The target was the general secretion pathway GspH domain-containing protein from bacteria.

Target sequence: MAVMTLFVTMAMPRFRDKLDLDLKRQARMLSGTIRFLYNQAAVKNKTYRLHYDLDKQTYWVESSAKHIRLSETTHSKSPWDKDEKPKSSFTEDKEFLKKPVELRKKIKFKDIKTEASSLPITSGAAYTHFFPHGYAEQTQIRLETEKGKIFTIVVQPLTGMAKVYDHDLKE

Starting minibinder: MEELVKEYKRLARELIREIKEAKKRGDEEKADELIDEAFKVNNEMSDVLTALVRSGDDEEIRRLFSELEKIQQELFDFLMEV

Predicted complex (target, then binder):
């Protein structure tokens, strides 16, 4: 019994550490990007956003030189909405992230909750906008490993801080 | 303010070097500790950059801002690759 307990103690942290470490590293990278963009919006006097693709498990930076309301971003438009403005004026910005970032192996977006939606987004596109006068949209991002471990990232609007919780923030 | 920017420049470059050395020798635990500190330093530089922008618009402020922005970008680029 003592030998078995010793082996389990030595082995279990190593195996769990790899997947948990990748989750921590992914959350750290994303939260660092969020804080950076918050500051860059003020610095460059531009509106930036993170574009999250929950189907491809990627994210990237987009920017616009003019103020854009989140409501101008549309998910599904009828083919007959031709003269409305269904498209945002955002374009991919490669200044900070040269290409879309793929989430680390075996990690995915579980969902993303934004100010624009009362329900979590589970597929398709989601966004966090960063405005040049020091505001970031409230966003909650849940990252999940294939074994169900969850880290939750919460974007704080007035500071641009992306606080990372090593658990699910449901209640 | 000039001394603060100089200190962040030194600290950021030292962190990059130490992370590279830790990874080269396979010390992943030390590398992760240093990467955590590097993100913290990057966030501190973001706060200083914001304060500089809000201090006004004169030549010295612009010079300090540009210097710190270059250092922060260097650190950020490195952190996105680790």
């Amino acid at each position: 019994m003592a030998v078995m307990t010793l082996f389990v103690t030595m082995a279990m942290p190593r195996f769990r550490d790899k997947l948990d470490l990748d989750l921590k590293r992914q959350a750290r990278m994303l939260s660092g990007t969020i804080r950076f963009l918050y500051n860059q919006a003020a610095v460059k006097n531009k509106t930036y956003r993170l574009h999250y693709d929950l189907d491809k498990q990627t994210y990237w930076v987009e920017s616009s030189a003019k103020h854009i309301r989140l409501s101008e971003t549309t998910h599904s438009k009828s083919p007959w909405d031709k003269d409305e403005k269904p498209k945002s004026s955002f374009t991919e910005d490669k200044e900070f992230l040269k290409k879309p970032v793929e989430l680390r192996k075996k990690i995915k977006f579980k969902d993303i909750k934004t100010e624009a939606s009362s329900l979590p987004i589970t597929s398709g596109a989601a966004y966090t906008h960063f405005f040049p006068h020091g505001y970031a949209e409230q966003t909650q991002i849940r990252l999940e490993t294939e074994k169900g471990k969850i880290f939750t990232i919460v974007v704080q609007p007035l500071t641009g801080m992306a606080k990372v919780y090593d658990h699910d923030l449901k209640e | 303010m000039e001394e603060l920017v100089k200190e962040y420049k030194r600290l950021a470059r030292e962190l990059i070097r130490e992370i590279k050395e830790a990874k080269k020798r396979g010390d992943e635990e030390k590398a992760d500790e240093l990467i955590d500190e590097a993100f913290k330093v990057n966030n501190e530089m973001s706060d200083v950059l914001t304060a500089l922008v809000r201090s006004g618009d004169d030549e010295e402020i612009r010079r300090l801002f540009s210097e710190l922005e270059k250092i922060q970008q260097e650190l950020f680029d490195f952190l996105m690759e680790v």

All structures and binding outcomes here were predicted by computer, and none was measured.

The first step, D36N, gave a predicted affinity similar to that of the starting design. On the binder's second helix, Asp36 had formed salt bridges with target Lys24 and Arg28, while Asn36 hydrogen-bonded to Arg28. A neutral polar group apparently served as well as a charge. The swap was not kept.

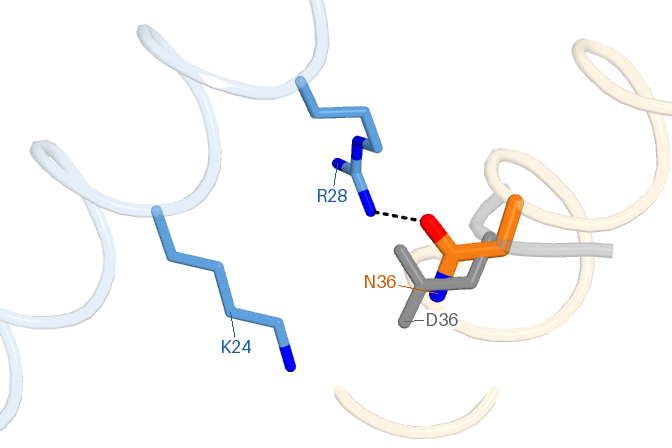
D36N beside target Lys24 and Arg28, with the old side chain gray, the new one orange and target residues blue. Dashes in these pictures mark polar contacts in a single prediction; only those that persist from model to model count as bonds in the text.

The predicted effect of E28R with F76L was a large reduction in binding, and both were dropped. Binder Glu28 had paired with target Arg25, and Phe76, on the third helix, had rested against target Thr33, Phe36, Phe96 and Leu97. The variant could not be placed reliably on the target. Charge repulsion or the loss of the aromatic ring could have been responsible.

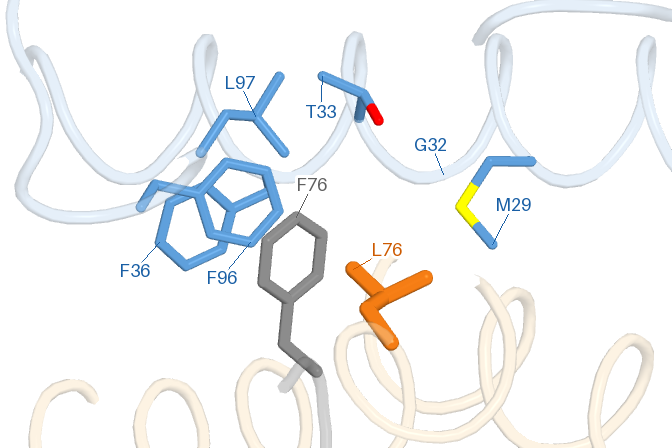
F76L with target Met29, Gly32, Thr33, Phe36, Phe96 and Leu97.

The modelled affinity conferred by F65E roughly equalled that of the starting design, which stayed in place. Phe65, on the third helix, had leaned on target Val43. Glu65 made no consistent contact, but binder Val53 now met Val43, perhaps making up for the ring.

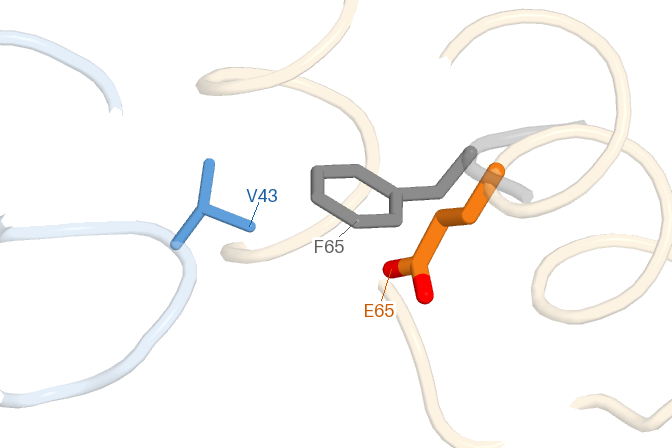
F65E with target Val43.

After N42R, the predicted affinity was far lower, and the swap was discarded. Asn42, on the second helix, had only grazed target Phe36, and with arginine there no dependable binding arrangement emerged. A long, positive side chain may have been crowded there, or repelled by target Arg35.

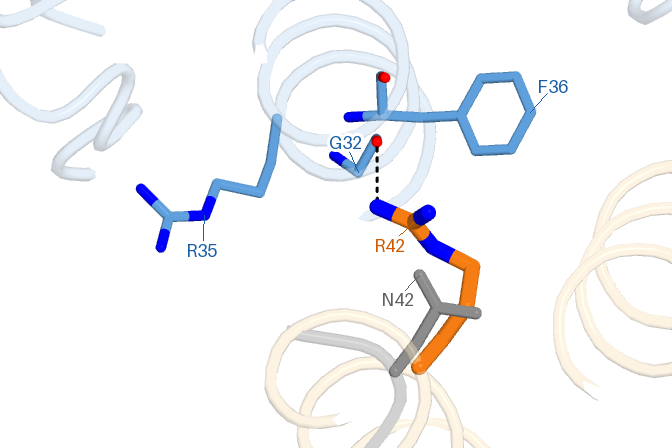
N42R with target Gly32, Arg35 and Phe36.

With F39Q and F76I, the modelled interaction suffered badly, and neither was kept. Binder Phe39 had lain against target Arg28 and Gly32, where glycine's lack of a side chain leaves room for a ring, and Phe76 had covered the patch around target Phe36 and Phe96. Without the two rings the complex was uncertain, and their separate contributions could not be told apart.

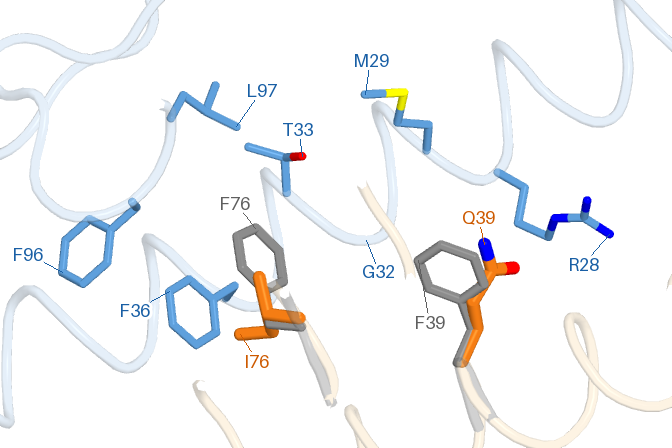
F76I and F39Q laid onto the earlier design's pose, with target Arg28, Met29, Gly32, Thr33, Phe36, Phe96 and Leu97.

The Q73S variant's affinity was estimated to be close to that of the starting design, so glutamine stayed. On the third helix, Gln73 had only brushed target Phe36, Glu95 and Phe96, and the shorter serine had no lasting contact. There seemed to have been little to lose.

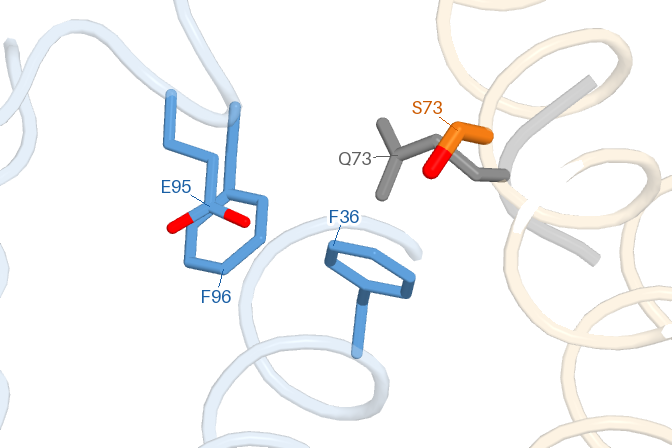
Q73S with target Phe36, Glu95 and Phe96.

Variant S46N also had a similar predicted affinity and was set aside. Ser46, on the second helix, had hydrogen-bonded to target Asn39, whereas Asn46 lay against target Arg35 and the binder shifted. Binder Glu28 and Asp32 lost their salt bridges to target Arg25 and Arg28 respectively, and binder Ile35 moved from Arg28 to Arg25. Binder Arg54 gained hydrogen bonds to target Tyr38 and the Leu158 backbone, which may have offset the losses.

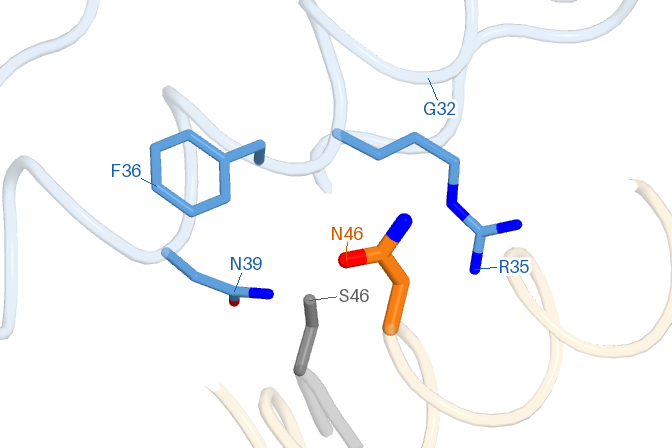
S46N with target Gly32, Arg35, Phe36 and Asn39.

The computed effect of D77Q on binding was an improvement, making this the best design so far. Asp77, on the third helix, had scarcely reached target Phe96. Gln77 hydrogen-bonded to the backbone of Glu95 and Phe96 in a target loop. Glutamine is longer and can donate hydrogen bonds, and removing a negative charge near Glu95 may also have helped.

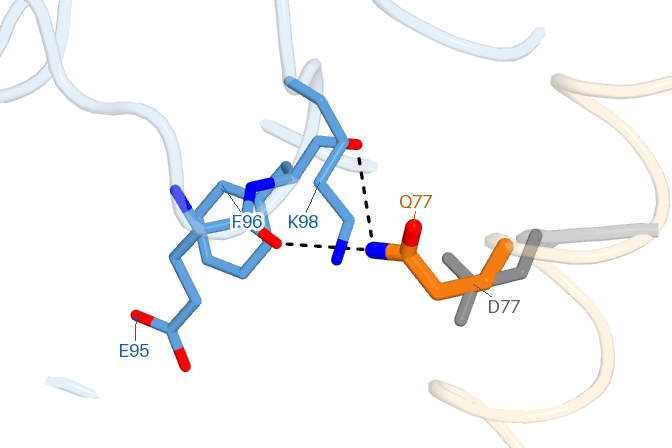
D77Q with target Glu95, Phe96 and Lys98.

The affinity predicted for K24R about matched that of the best design so far, and the swap was not adopted. Neither lysine nor arginine at this position on the binder's first helix made sustained contact with the target.

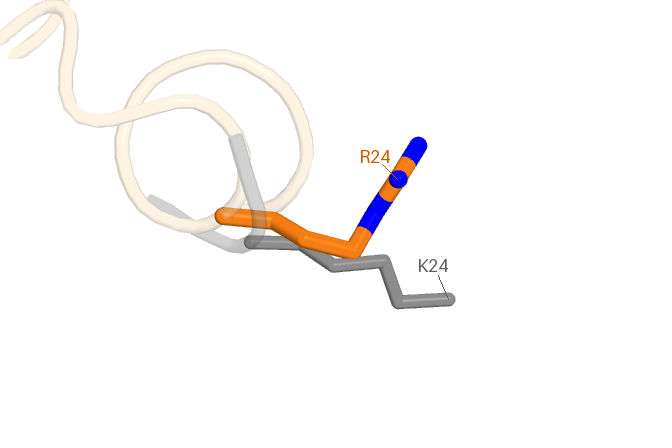
K24R, with no target residue close enough to be drawn.

After D36T, the expected affinity was about the same, and aspartate was retained. The salt bridge from binder Asp36 to target Arg28 became a hydrogen bond from threonine. As with asparagine, an uncharged polar partner appeared to be enough.

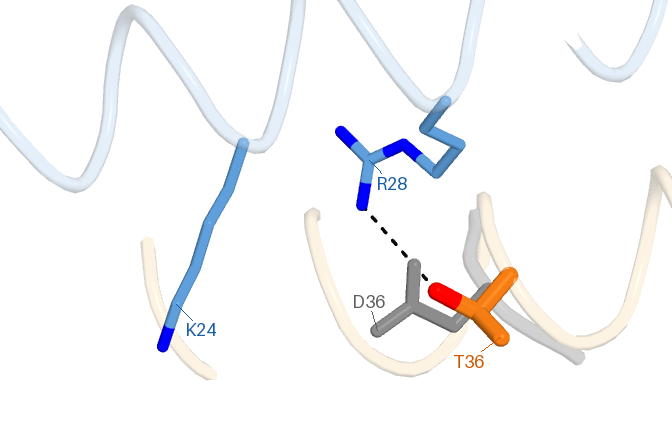
D36T with target Lys24 and Arg28.

With Q72N and V82Q, the predicted interaction benefited, and both were carried forward. On the third helix, Gln72 had rested on target Phe36, which Asn72 only skimmed. At the binder's C-terminus, Val82 had made no regular contact, while Gln82 lightly touched target Met29 and Arg104. Binder Asp47 gained a hydrogen bond to target Asn39, and Gln73 settled against target Phe96 and bonded to the Glu95 backbone, though Gln77 lost its bond to the Phe96 backbone. The benefit may have come from this rearrangement, and neither swap could be credited alone.

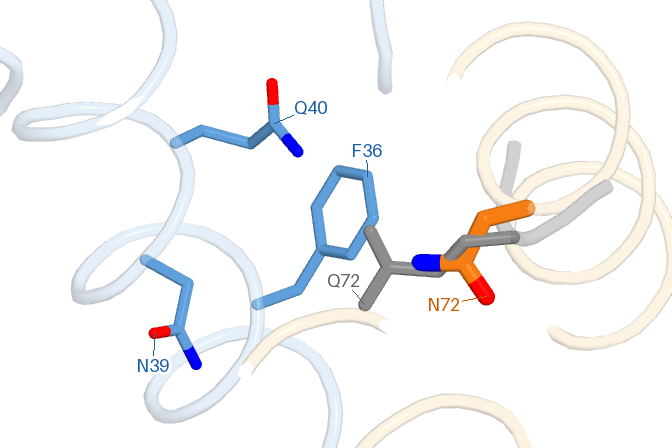
Q72N with target Phe36, Asn39 and Gln40.

The affinity of the variant with S46D and Q77E was estimated to be far below that of the best design so far, and both were rejected. Binder Ser46 had touched target Asn39, and Asp46 met both Asn39 and Phe36, while binder Asp47 lost its bond to Asn39. Glu77 formed a salt bridge with target Lys98 but gave up glutamine's hold on the Glu95 backbone and Phe96. Either new acid could have been costly, one being next to an aromatic ring and the other near a target glutamate.

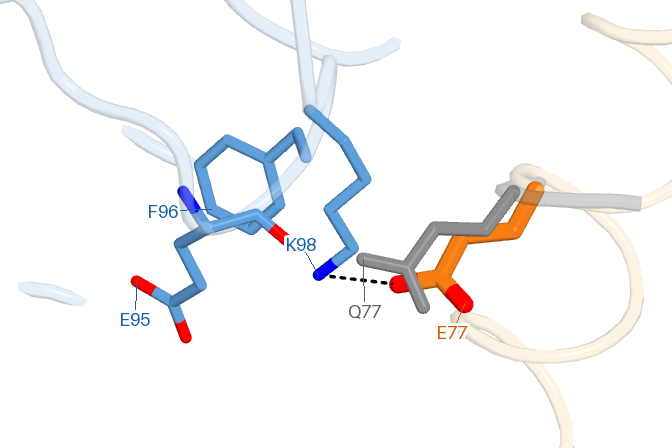
Q77E with target Glu95, Phe96 and Lys98.

The variant with E28A and Q77R had a far lower predicted affinity and was also dropped. Binder Ala28 hardly reached target Arg25, which Glu28 had held in a salt bridge. Arg77 kept glutamine's contacts and added a salt bridge to target Glu95, but binder Gln73 lost its bond to the Glu95 backbone and Phe76 came away from target Leu97. The missing acid or the arginine's disturbance of its neighbours might have explained the fall.

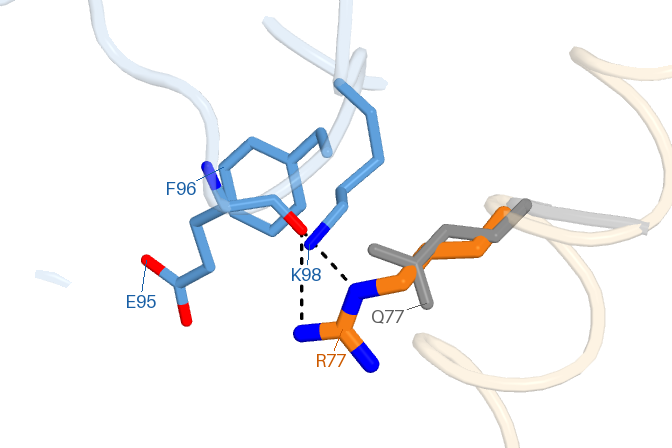
Q77R with target Glu95, Phe96 and Lys98.

The modelled effect of Q73L was an improvement over the best design so far, and it was kept. Binder Gln73 had bonded to the backbone of target Glu95 and touched Phe96. Leu73 gave up that bond and nestled against target Phe36 and Phe96. Since serine had earlier made little difference here, the gain probably came from placing a hydrophobic side chain against the rings.

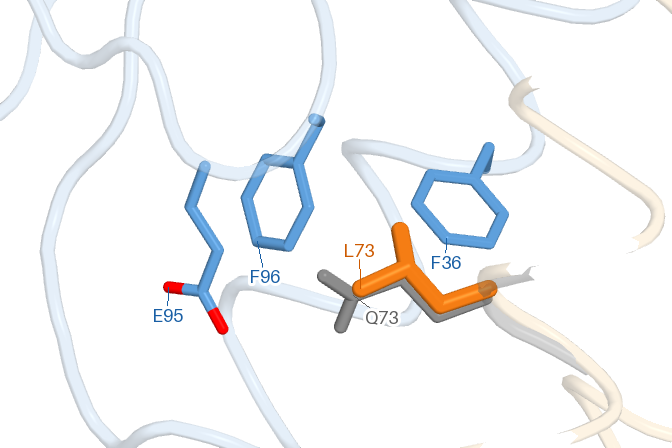
Q73L with target Phe36, Glu95 and Phe96.

The predicted affinity conferred by S46G with T50V exceeded that of the best design so far, and both were adopted. On the second helix, Gly46 retained only a trace of serine's contact with target Asn39. Thr50 had hydrogen-bonded to Asn39, whereas Val50 sat against Asn39 and target Ala42. Binder Asn72 gained a hydrogen bond to target Gln40, and Leu73 left Phe36. A smaller, less polar surface may have fitted this target helix better, though the swaps were not tried separately.

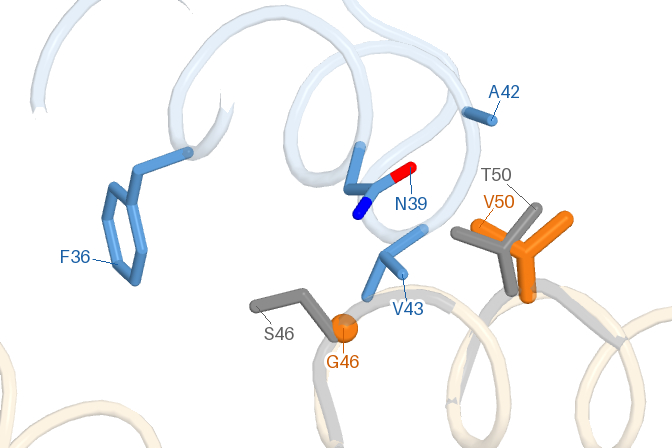
T50V and S46G with target Phe36, Asn39, Ala42 and Val43.

After F76E, the predicted affinity was far lower, so phenylalanine stayed. Binder Phe76 had spanned target Thr33, Phe36, Phe96 and Leu97, but Glu76 reached only Phe36. Binder Leu73 picked up contact with target Glu95, while Asn72 and Gln77 lost their hydrogen bonds to target Gln40 and the Phe96 backbone. A charged group was probably a poor replacement for a ring in this largely hydrophobic patch.

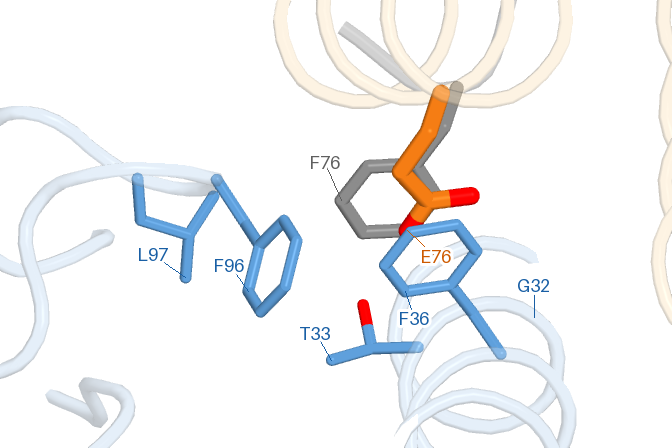
F76E with target Gly32, Thr33, Phe36, Phe96 and Leu97.

The best design overall carried S46G, T50V, Q72N, Q73L, D77Q and V82Q. It was predicted to bind far better than the starting design, with a confidently modelled interface.

Final sequence: MEELVKEYKRLARELIREIKEAKKRGDEEKADELIDEAFKVNNEMGDVLVALVRSGDDEEIRRLFSELEKINLELFQFLMEQ

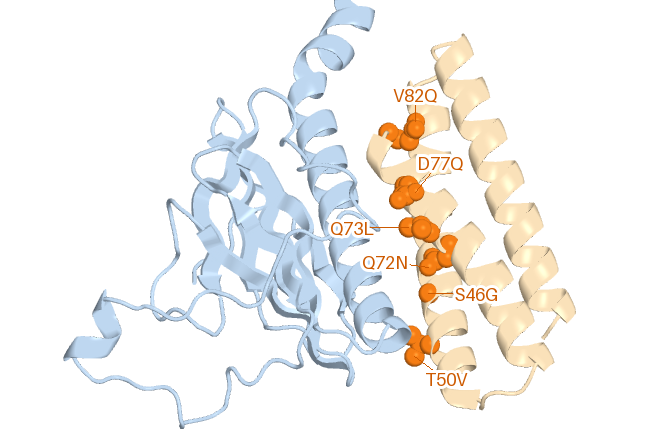
The final complex, with the target pale blue, the binder pale orange and side chains that differ from the start as orange spheres.

The predictions favored hydrophobic cover for the target patch formed by Met29, Thr33, Phe36, Phe96 and Leu97, supplied by binder Phe76, Leu73 and Met80. Every variant lacking Phe76 fared far worse, although only the glutamate swap was tried alone. Beside that patch, they favored a neutral glutamine at binder position 77, bonding to the backbone of target Glu95 and Phe96.

Along the target helix, the favored design set binder Glu28, Asp32, Asp36, Asp47 and Glu69 against target Arg25, Arg28, Arg35 and Lys44, with binder Phe39 over target Gly32. Binder Gly46 with Val50 suited the surface around target Asn39 and Ala42, and Asn72 with Gln82 was also favored as a pair. Binder position 36 accepted neutral polar side chains, and position 65 tolerated losing its ring.

The predictions argued most clearly against arginine at binder position 42 and glutamate at 76. On the weaker evidence of paired swaps, they also discouraged a charge at 77, an acid at 46, and giving up Glu28 or Phe39.